A nanobody against Bartonella inositol monophosphatase

The starting design was a nanobody that lay with all three of its binding loops against inositol monophosphatase from Bartonella. All structures and binding effects described here were computed, and none was measured. Residues are numbered sequentially along each chain, without an antibody numbering scheme.

Target: MTETNEKKQYLYLVFGGELKNLNSNQFKNPDDLDVVGIFSDYQSAQEAWQAKAQSSVDNALQRYYIVDLHQFLDAELGDAE

Starting nanobody: QVQLVESGGGLVQAGGSLRLSCAASGRTSSLLLMGWFRQAQGKEREFVATINWHDGNTYYTNSVKGRFTISRDDATNTVYLQMNSLKPEDTAIYYCAATNIFGMPAYSNANEYFYWGQGTQVTVSS

Predicted starting complex, target first:
């Protein structure tokens, strides 16, 4: 049941990939990113991120990120702020 | 669509303290990190401190550890930088910055921050 007050939803993307070099913010192969998942709470996203960051510690170019996706939901469910 | 407004800069003698504030407005609900970078004249912009909005974890560059403290006020979407034991080397324009991305070591990379304030000057005289 959808609440009439449009309950605020949270979505977090966790993904990673290999950078071109240590001084770059570009991925070596952006078609081959590791999309770990989309999570509905920050704790789950943080745990998934940490597991992947820990498993890739031997490759300094392999980087993982948490991206807050709330802005898409603001357009559909109303702006919580 | 996020505006950041810094305040609190000024002139202070070495050993003194200043508190910088950064208020965020607009579509702030997706921000993950809010923090500070600084740029001294003739030098590259460098990371100072940032705070994760969800877990409250804080991150600092080594040269300010123990002297600077970053904090937040969720009610006003404001981040503070308490700067104690100031040194002439801390003289710089301080920029508030925010992003919806978290990563390590990406949190210290200015290119990962998408929203920036106008800057506030901090001058530490000897």
């Amino acid at each position: 049941m959808t609440e009439t007050n449009e309950k605020k939803q949270y979505l977090y993307l966790v993904f990673g990939g290999e950078l071109k070099n240590l001084n770059s913010n570009q991925f070596k192969n952006p078609d081959d990113l590791d999309v770990v998942g989309i999570f509905s709470d920050y704790q789950s996203a943080q745990e998934a991120w940490q597991a992947k960051a820990q498993s890739s510690v031997d490759n300094a170019l392999q980087r993982y990120y948490i991206v807050d996706l709330h802005q898409f939901l603001d357009a559909e469910l109303g702006d919580a702020e | 669509q996020v505006q950041l407004v810094e305040s609190g800069g000024g002139l202070v003698q070495a050993g003194g303290s200043l508190r910088l504030s950064c208020a965020a407005s607009g579509r702030t609900s997706s921000l993950l990190l809010m923090g500070w970078f600084r740029q001294a004249q003739g030098k590259e912009r460098e990371f100072v401190a940032t705070i994760n909005w969800h877990d409250g974890n804080t991150y600092y560059t080594n040269s300010v550890k123990g002297r600077f403290t970053i904090s937040r006020d969720d009610a006003t979407n404001t981040v503070y930088l308490q700067m104690n034991s100031l040194k002439p080397e801390d003289t710089a324009i301080y920029y508030c910055a925010a992003t919806n991305i978290f990563g390590m070591p990406a949190y210290s990379n200015a290119n990962e921050y998408f929203y920036w304030g106008q800057g506030t000057q901090v001058t530490v005289s000897s």

The binder's CDR3 ran along a target strand, with Asn100 and Phe102 making backbone hydrogen bonds to target Asp68 and Ile66. Around these bonds, binder Ile101, Phe102, Met104 and Pro105 rested on the strand and on Trp49 of a target helix. In CDR2, Asn52, His54 and Asp55 gathered around target Tyr42. CDR1 stretched from that tyrosine, which Leu32 touched, to target Asp74 and Asp79. This was the first working design, the best so far against which a mutant was compared.

The first mutant combined N52K and P105S. Binder Asn52 had hydrogen-bonded to target Tyr42, and Pro105 had rested on target Arg63. In the calculations, the pair appeared to compromise binding severely. No reliable bound structure emerged. A long, charged lysine may have been a poor substitute for the short amide, but losing the rigid proline could also have mattered.

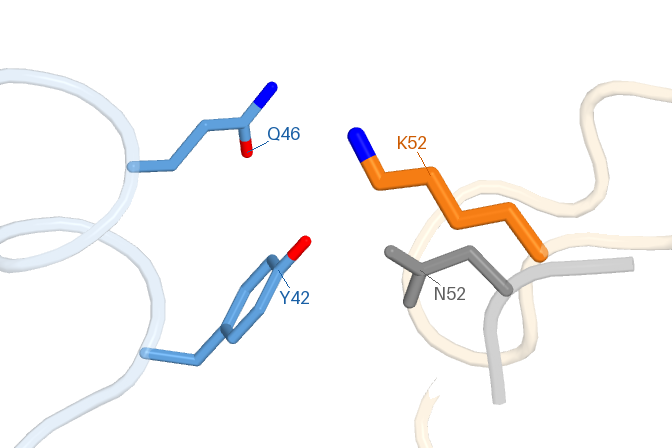
N52K is shown near target Tyr42 and Gln46, with the old side chain gray, the new one orange and target residues blue. Dashes in these pictures mark polar contacts in a single prediction; the discussion ignores those that don't recur across predictions.

L31R and N52M came next. Binder Leu31 had only grazed target Asp68, while Asn52 had bonded to target Tyr42. This mutant was predicted to be a far worse binder than the working design, and its placement was uncertain. Methionine cannot reproduce the amide's hydrogen bonding, which offered one plausible explanation.

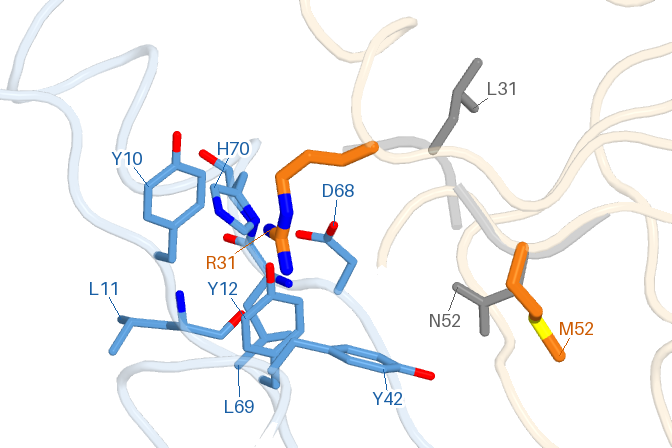
L31R and N52M are overlaid on the earlier pose, near target Tyr42 and Asp68.

F102M and G103S altered neighbors in CDR3. Phe102 had packed against target Trp49 and Ile66, and Gly103 had lightly brushed target Trp49, Tyr64 and Tyr65. With these changes, modelled binding appeared greatly diminished. The complex could not be placed with confidence. The site may have needed a flat ring against the tryptophan, the backbone freedom of glycine, or both.

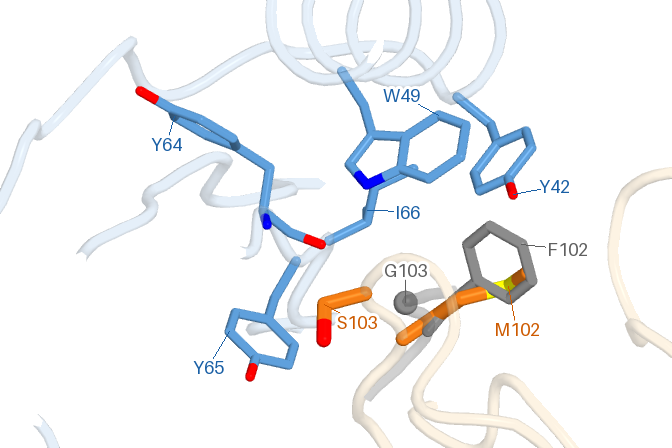
F102M and G103S are overlaid on the earlier pose, near target Trp49, Tyr65 and Ile66.

Another mutant paired L31I, at the fringe of target Asp68, with F102W, at the ring facing target Trp49 and Ile66. Predicted affinity decreased relative to the working design. Both new residues kept their predecessors' contacts, including the backbone bond to target Ile66, so the contacts did not explain the loss.

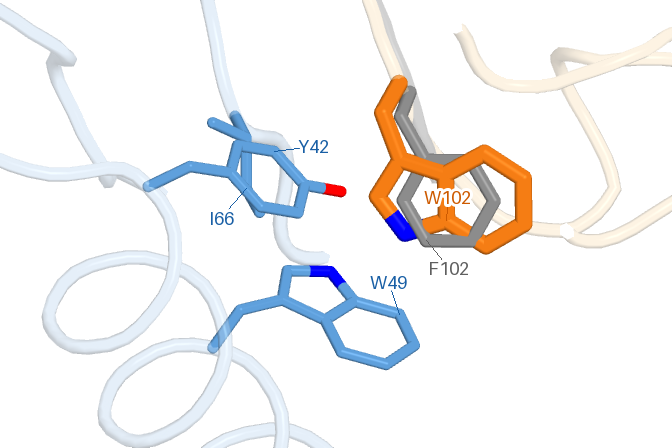
F102W is shown with target Tyr42, Trp49 and Ile66.

S30R and P105V replaced a serine lying against target Asp68 and His70 and the proline on target Arg63. According to the modelling, they harmed binding badly, leaving no dependable structure. Arginine might have been too bulky despite the nearby acid, or valine might have changed the shape of CDR3.

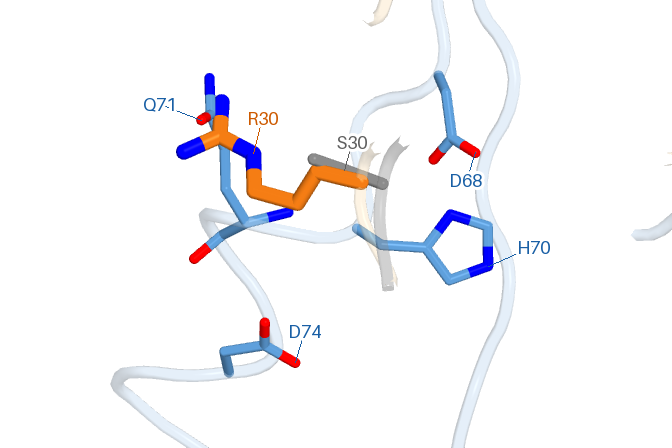
S30R is overlaid on the earlier pose, near target Asp68 and His70.

S29K and N100R introduced two positive charges. Binder Ser29 had hydrogen-bonded to target Asp74, and Asn100 to the backbone of target Asp68. The mutant was a far worse predicted binder than the working design, with no trustworthy arrangement to inspect. Placing positive side chains near the target's acids was apparently not enough.

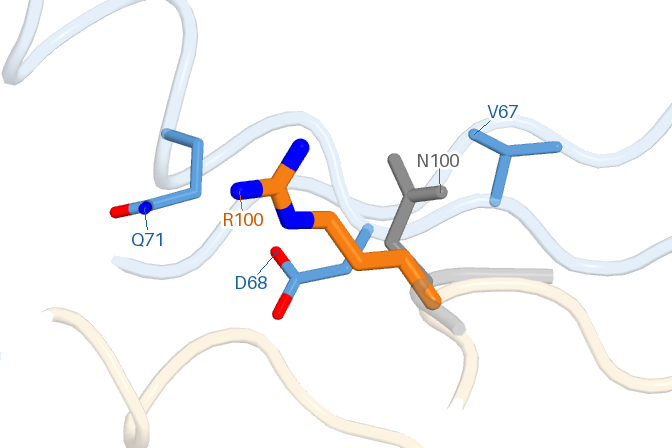
N100R is shown with target Val67, Asp68 and Gln71.

I101F and F102L moved the aromatic ring one place along CDR3. Ile101 had covered target Tyr65 and Val67, and Phe102 target Trp49 and Ile66. In their presence, computed binding fell sharply and the binder's position became uncertain. Both residues remained hydrophobic, suggesting that shape mattered here as well.

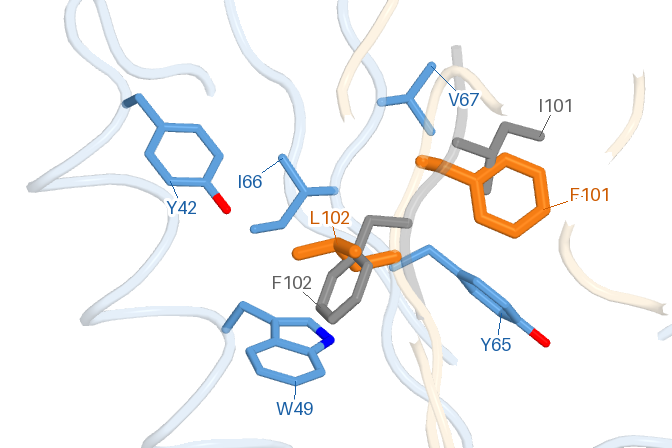
I101F and F102L are shown with target Trp49, Tyr65, Ile66 and Val67.

S29D and L32I both lay in CDR1. Ser29 had bonded to target Asp74, and Leu32 had nestled against target Tyr42, Ile66 and Asp68. Predicted affinity increased, and this mutant became the working design. Binder Asp29 formed a salt bridge with target Lys8 and both hydrogen-bonded to and packed against target His70, while Ile32 kept the leucine's partners. The new polar contacts probably outweighed the like charge of nearby target Asp74 and the loss of packing by binder Ser30 on target His70 and binder Asp55 on target Tyr42. Neither change was tested alone, however.

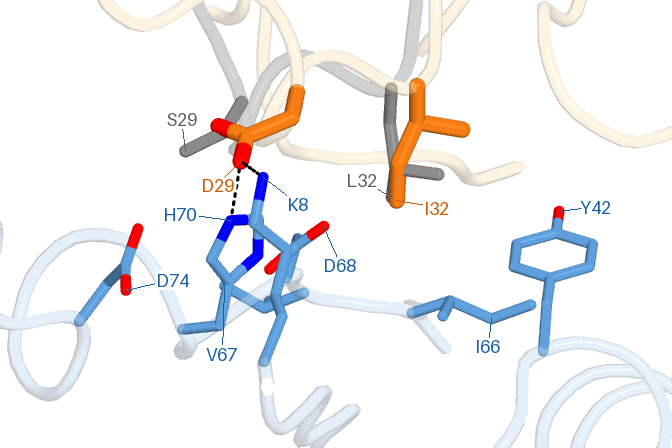
S29D and L32I are shown with target Lys8, Tyr42, Ile66, His70 and Asp74.

D29Q and I101L then replaced the aspartate joining target Lys8 and His70 and the isoleucine over target Tyr65 and Val67. In the calculations, they appeared to compromise binding. Binder Gln29 made only a hydrogen bond to target Lys8, whereas Leu101 retained both partners. Losing the salt bridge and the histidine contacts seemed the likelier cause.

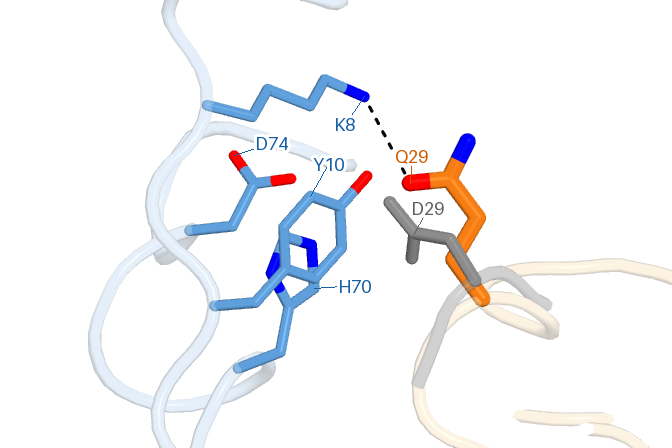
D29Q is shown with target Lys8, His70 and Asp74.

R27Y and E112L removed two charges. Binder Arg27 had formed a salt bridge with target Asp79, and Glu112 had scarcely reached target Asn25. The mutant was predicted to be a better binder than the working design, and both changes were carried forward. Binder Tyr27 hydrogen-bonded to target His70 and Asp74 and lay against target Gln71 and Asp74, while Leu112 made no lasting contact. The tyrosine, offering a broad ring and a polar tip, was therefore the more plausible source of the gain.

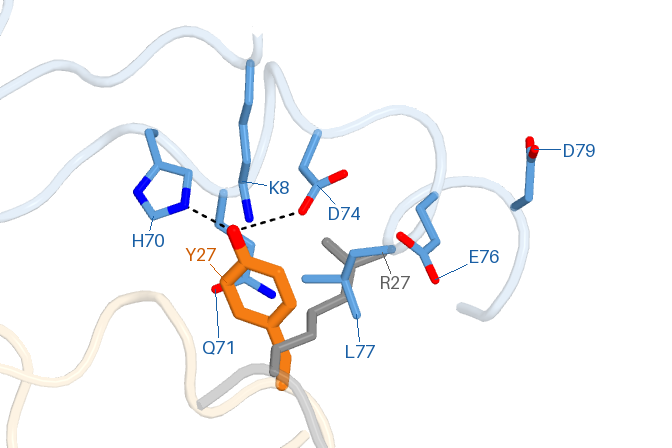
R27Y is shown with target His70, Gln71, Asp74 and Asp79.

Y27R and I101G took that ring away from target His70, Gln71 and Asp74 and removed the side chain over target Tyr65 and Val67. With both present, modelled binding appeared much diminished. Neither new residue made more than glancing contact, and packing was also lost between binder Ser30 and target Asp68 and between binder His54 and target Tyr12. Stripping two packing sites at once probably loosened the wider interface.

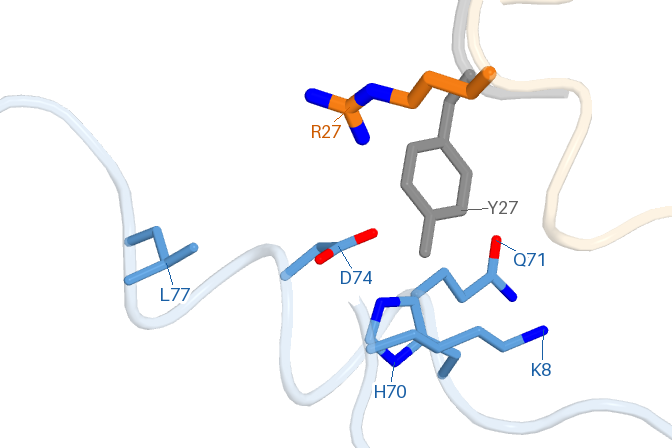
Y27R is shown with target His70, Gln71 and Asp74.

The same Y27R reversal was then paired with I32A, which shortened the residue touching target Tyr42, Ile66 and Asp68. Computed affinity dropped far below that of the working design, and no convincing complex was obtained. Alanine may have left a gap that compounded the loss of the ring.

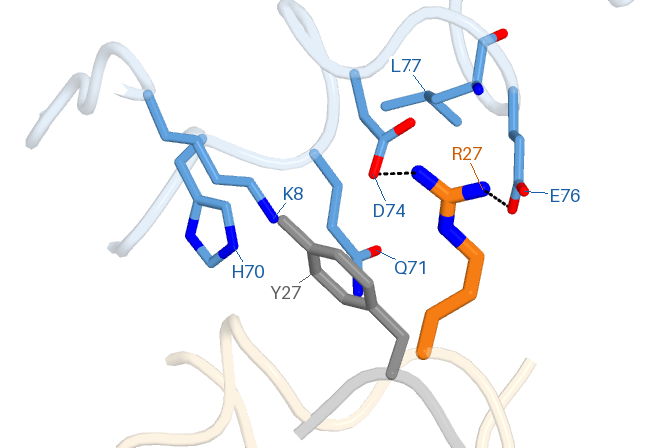
Y27R is shown with target His70, Gln71, Asp74 and Glu76.

D29W and F102I changed the binder's partner for target Lys8 and His70 and its ring against target Trp49 and Ile66. The modelling indicated severely compromised binding, without a reliable geometry. Tryptophan could not supply the salt bridge, nor isoleucine the aromatic face, and either loss might have been responsible.

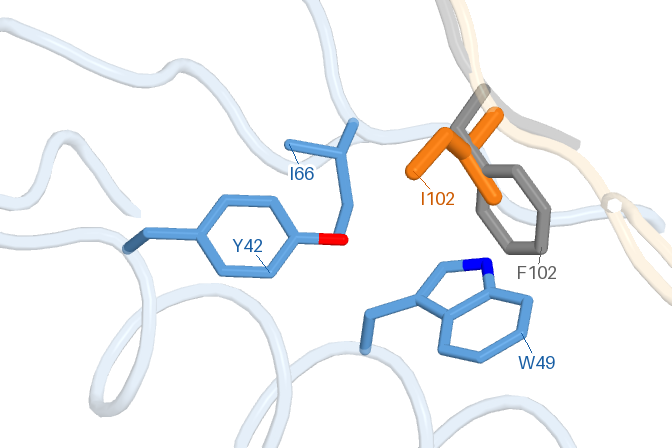
F102I is shown with target Tyr42, Trp49 and Ile66.

H54R and G103E replaced a histidine resting on target Tyr12 and Tyr42 and a glycine skimming target Tyr64 and Tyr65. This mutant was expected to bind far worse than the working design. Yet binder Arg54 still contacted both Tyr12 and Tyr42 and added a salt bridge to target Asp68, while Glu103 packed against target Arg63 and Tyr65 and formed a salt bridge with the arginine. These contacts did not explain the result; backbone strain or the cost of removing water from charged groups might have contributed.

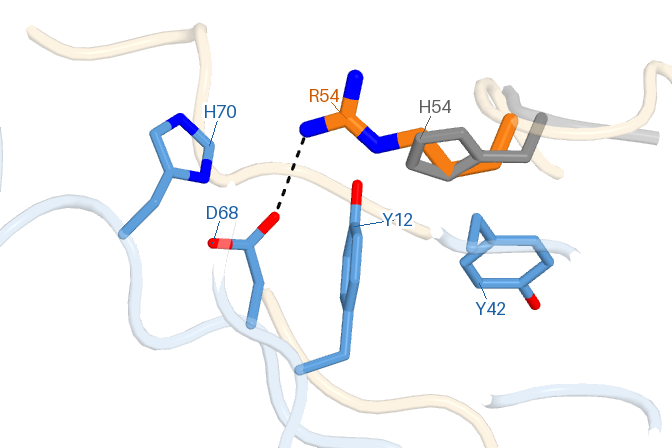
H54R is shown with target Tyr12, Tyr42 and Asp68.

D29T and I101P altered the residues facing target Lys8 and His70 and target Tyr65 and Val67, respectively. In their presence, predicted binding was greatly weakened, and the bound arrangement was unresolved. Threonine lacked the charge, and proline may have distorted the backbone between the two binder residues that paired with the target strand.

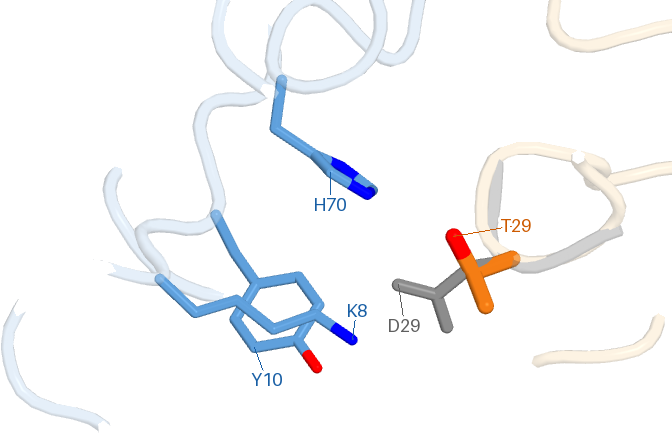
D29T is shown with target Lys8, Tyr10 and His70.

Y27F and D29S removed the hydroxyl from the tyrosine bonded to target His70 and Asp74, and the carboxylate paired with target Lys8. Modelled affinity decreased relative to the working design. Binder Phe27 leaned on target His70 without hydrogen bonding, and Ser29 merely brushed target Asp68. Either set of lost polar contacts could have accounted for the decline.

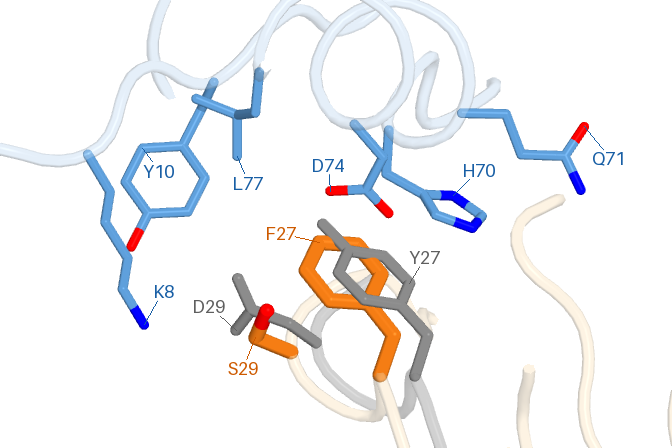
Y27F and D29S are shown with target Lys8, His70 and Asp74.

Y27F was also combined with S30G, changing the same tyrosine and the serine against target Asp68. In the calculations, this pair appeared roughly neutral, and the working design was retained. Binder Phe27 packed against target His70 and Asp74, while Gly30 made little contact. Binder Asp29, Ala106 and Leu112 gained packing on target Lys8, Tyr65 and Asn25, respectively. The result suggested that the hydroxyl was dispensable and that the preceding mutant had suffered mainly from losing Asp29, although Gly30 could have provided some compensation.

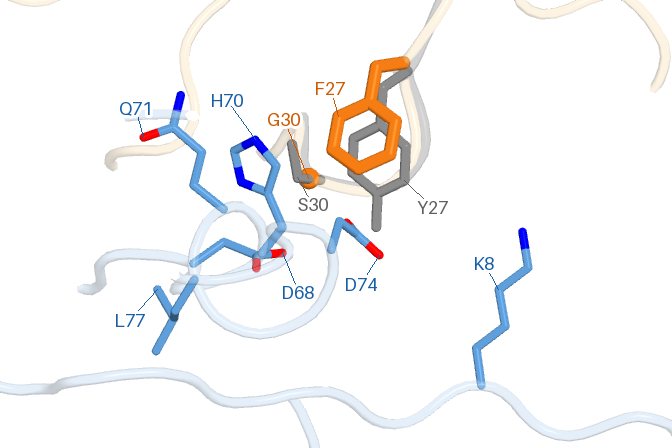
Y27F and S30G are shown with target Asp68, His70 and Asp74.

Y27W and D29R enlarged the ring beside target His70, Gln71 and Asp74 and reversed the charge facing target Lys8. The mutant was a worse predicted binder than the working design. Binder Trp27 kept the packing but lost the hydrogen bonds. Arg29 formed a salt bridge with target Asp74, bonded to the backbone of target Gln9 and touched target His70. These new interactions apparently did not repay what had been lost.

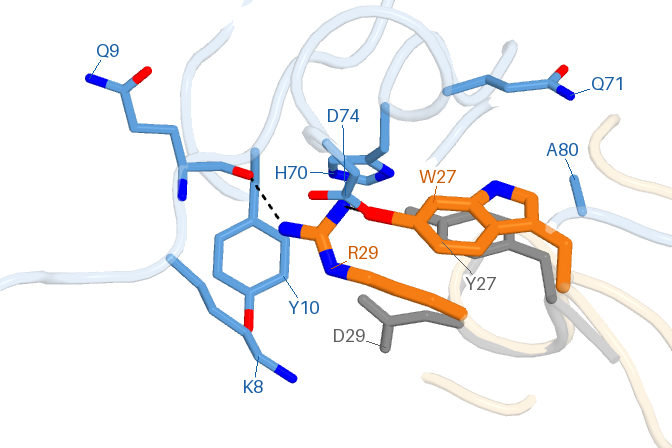
Y27W and D29R are shown with target Lys8, Gln9, His70, Gln71 and Asp74.

The best design overall thus carried R27Y, S29D, L32I and E112L. It was predicted to bind far better than the starting nanobody, and its interface was modelled with confidence.

Final nanobody: QVQLVESGGGLVQAGGSLRLSCAASGYTDSLILMGWFRQAQGKEREFVATINWHDGNTYYTNSVKGRFTISRDDATNTVYLQMNSLKPEDTAIYYCAATNIFGMPAYSNANLYFYWGQGTQVTVSS

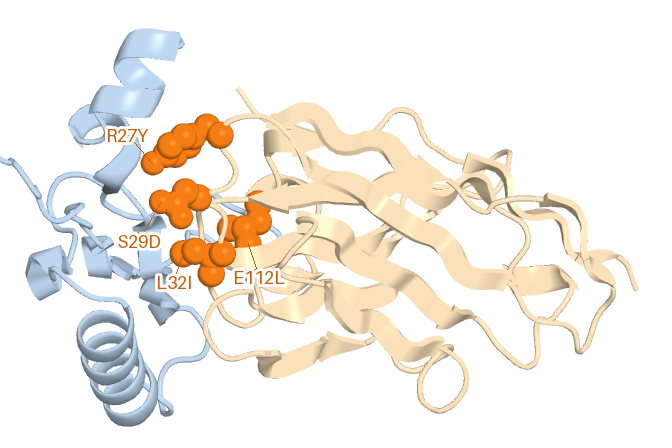
The final complex is shown with the target pale blue, the binder pale orange and the side chains that differ from the start as orange spheres.

Because every mutant carried two changes, preferences at single positions remained inferences. The predictions favored a CDR3 that paired its backbone with target Ile66 and Asp68 through Asn100 and Phe102. They favored isoleucine at binder position 101 over target Tyr65 and Val67, phenylalanine at 102 against target Trp49, and retention of Gly103 and Pro105. Binder Met104 also touched that tryptophan but was never varied. Around target Tyr42, the preferred binder kept a short hydrogen-bonding side chain at 52, histidine at 54 and a branched hydrophobic residue at 32.

Elsewhere in CDR1, the predictions favored tyrosine or perhaps phenylalanine at 27, beside target His70 and Asp74, and aspartate at 29, reaching target Lys8 and His70. They disfavored mutants that trimmed or reshaped the hydrophobic side chains of CDR3 along the strand, gave up Asp29, or introduced lysine or arginine at the interface, even where a new salt bridge formed.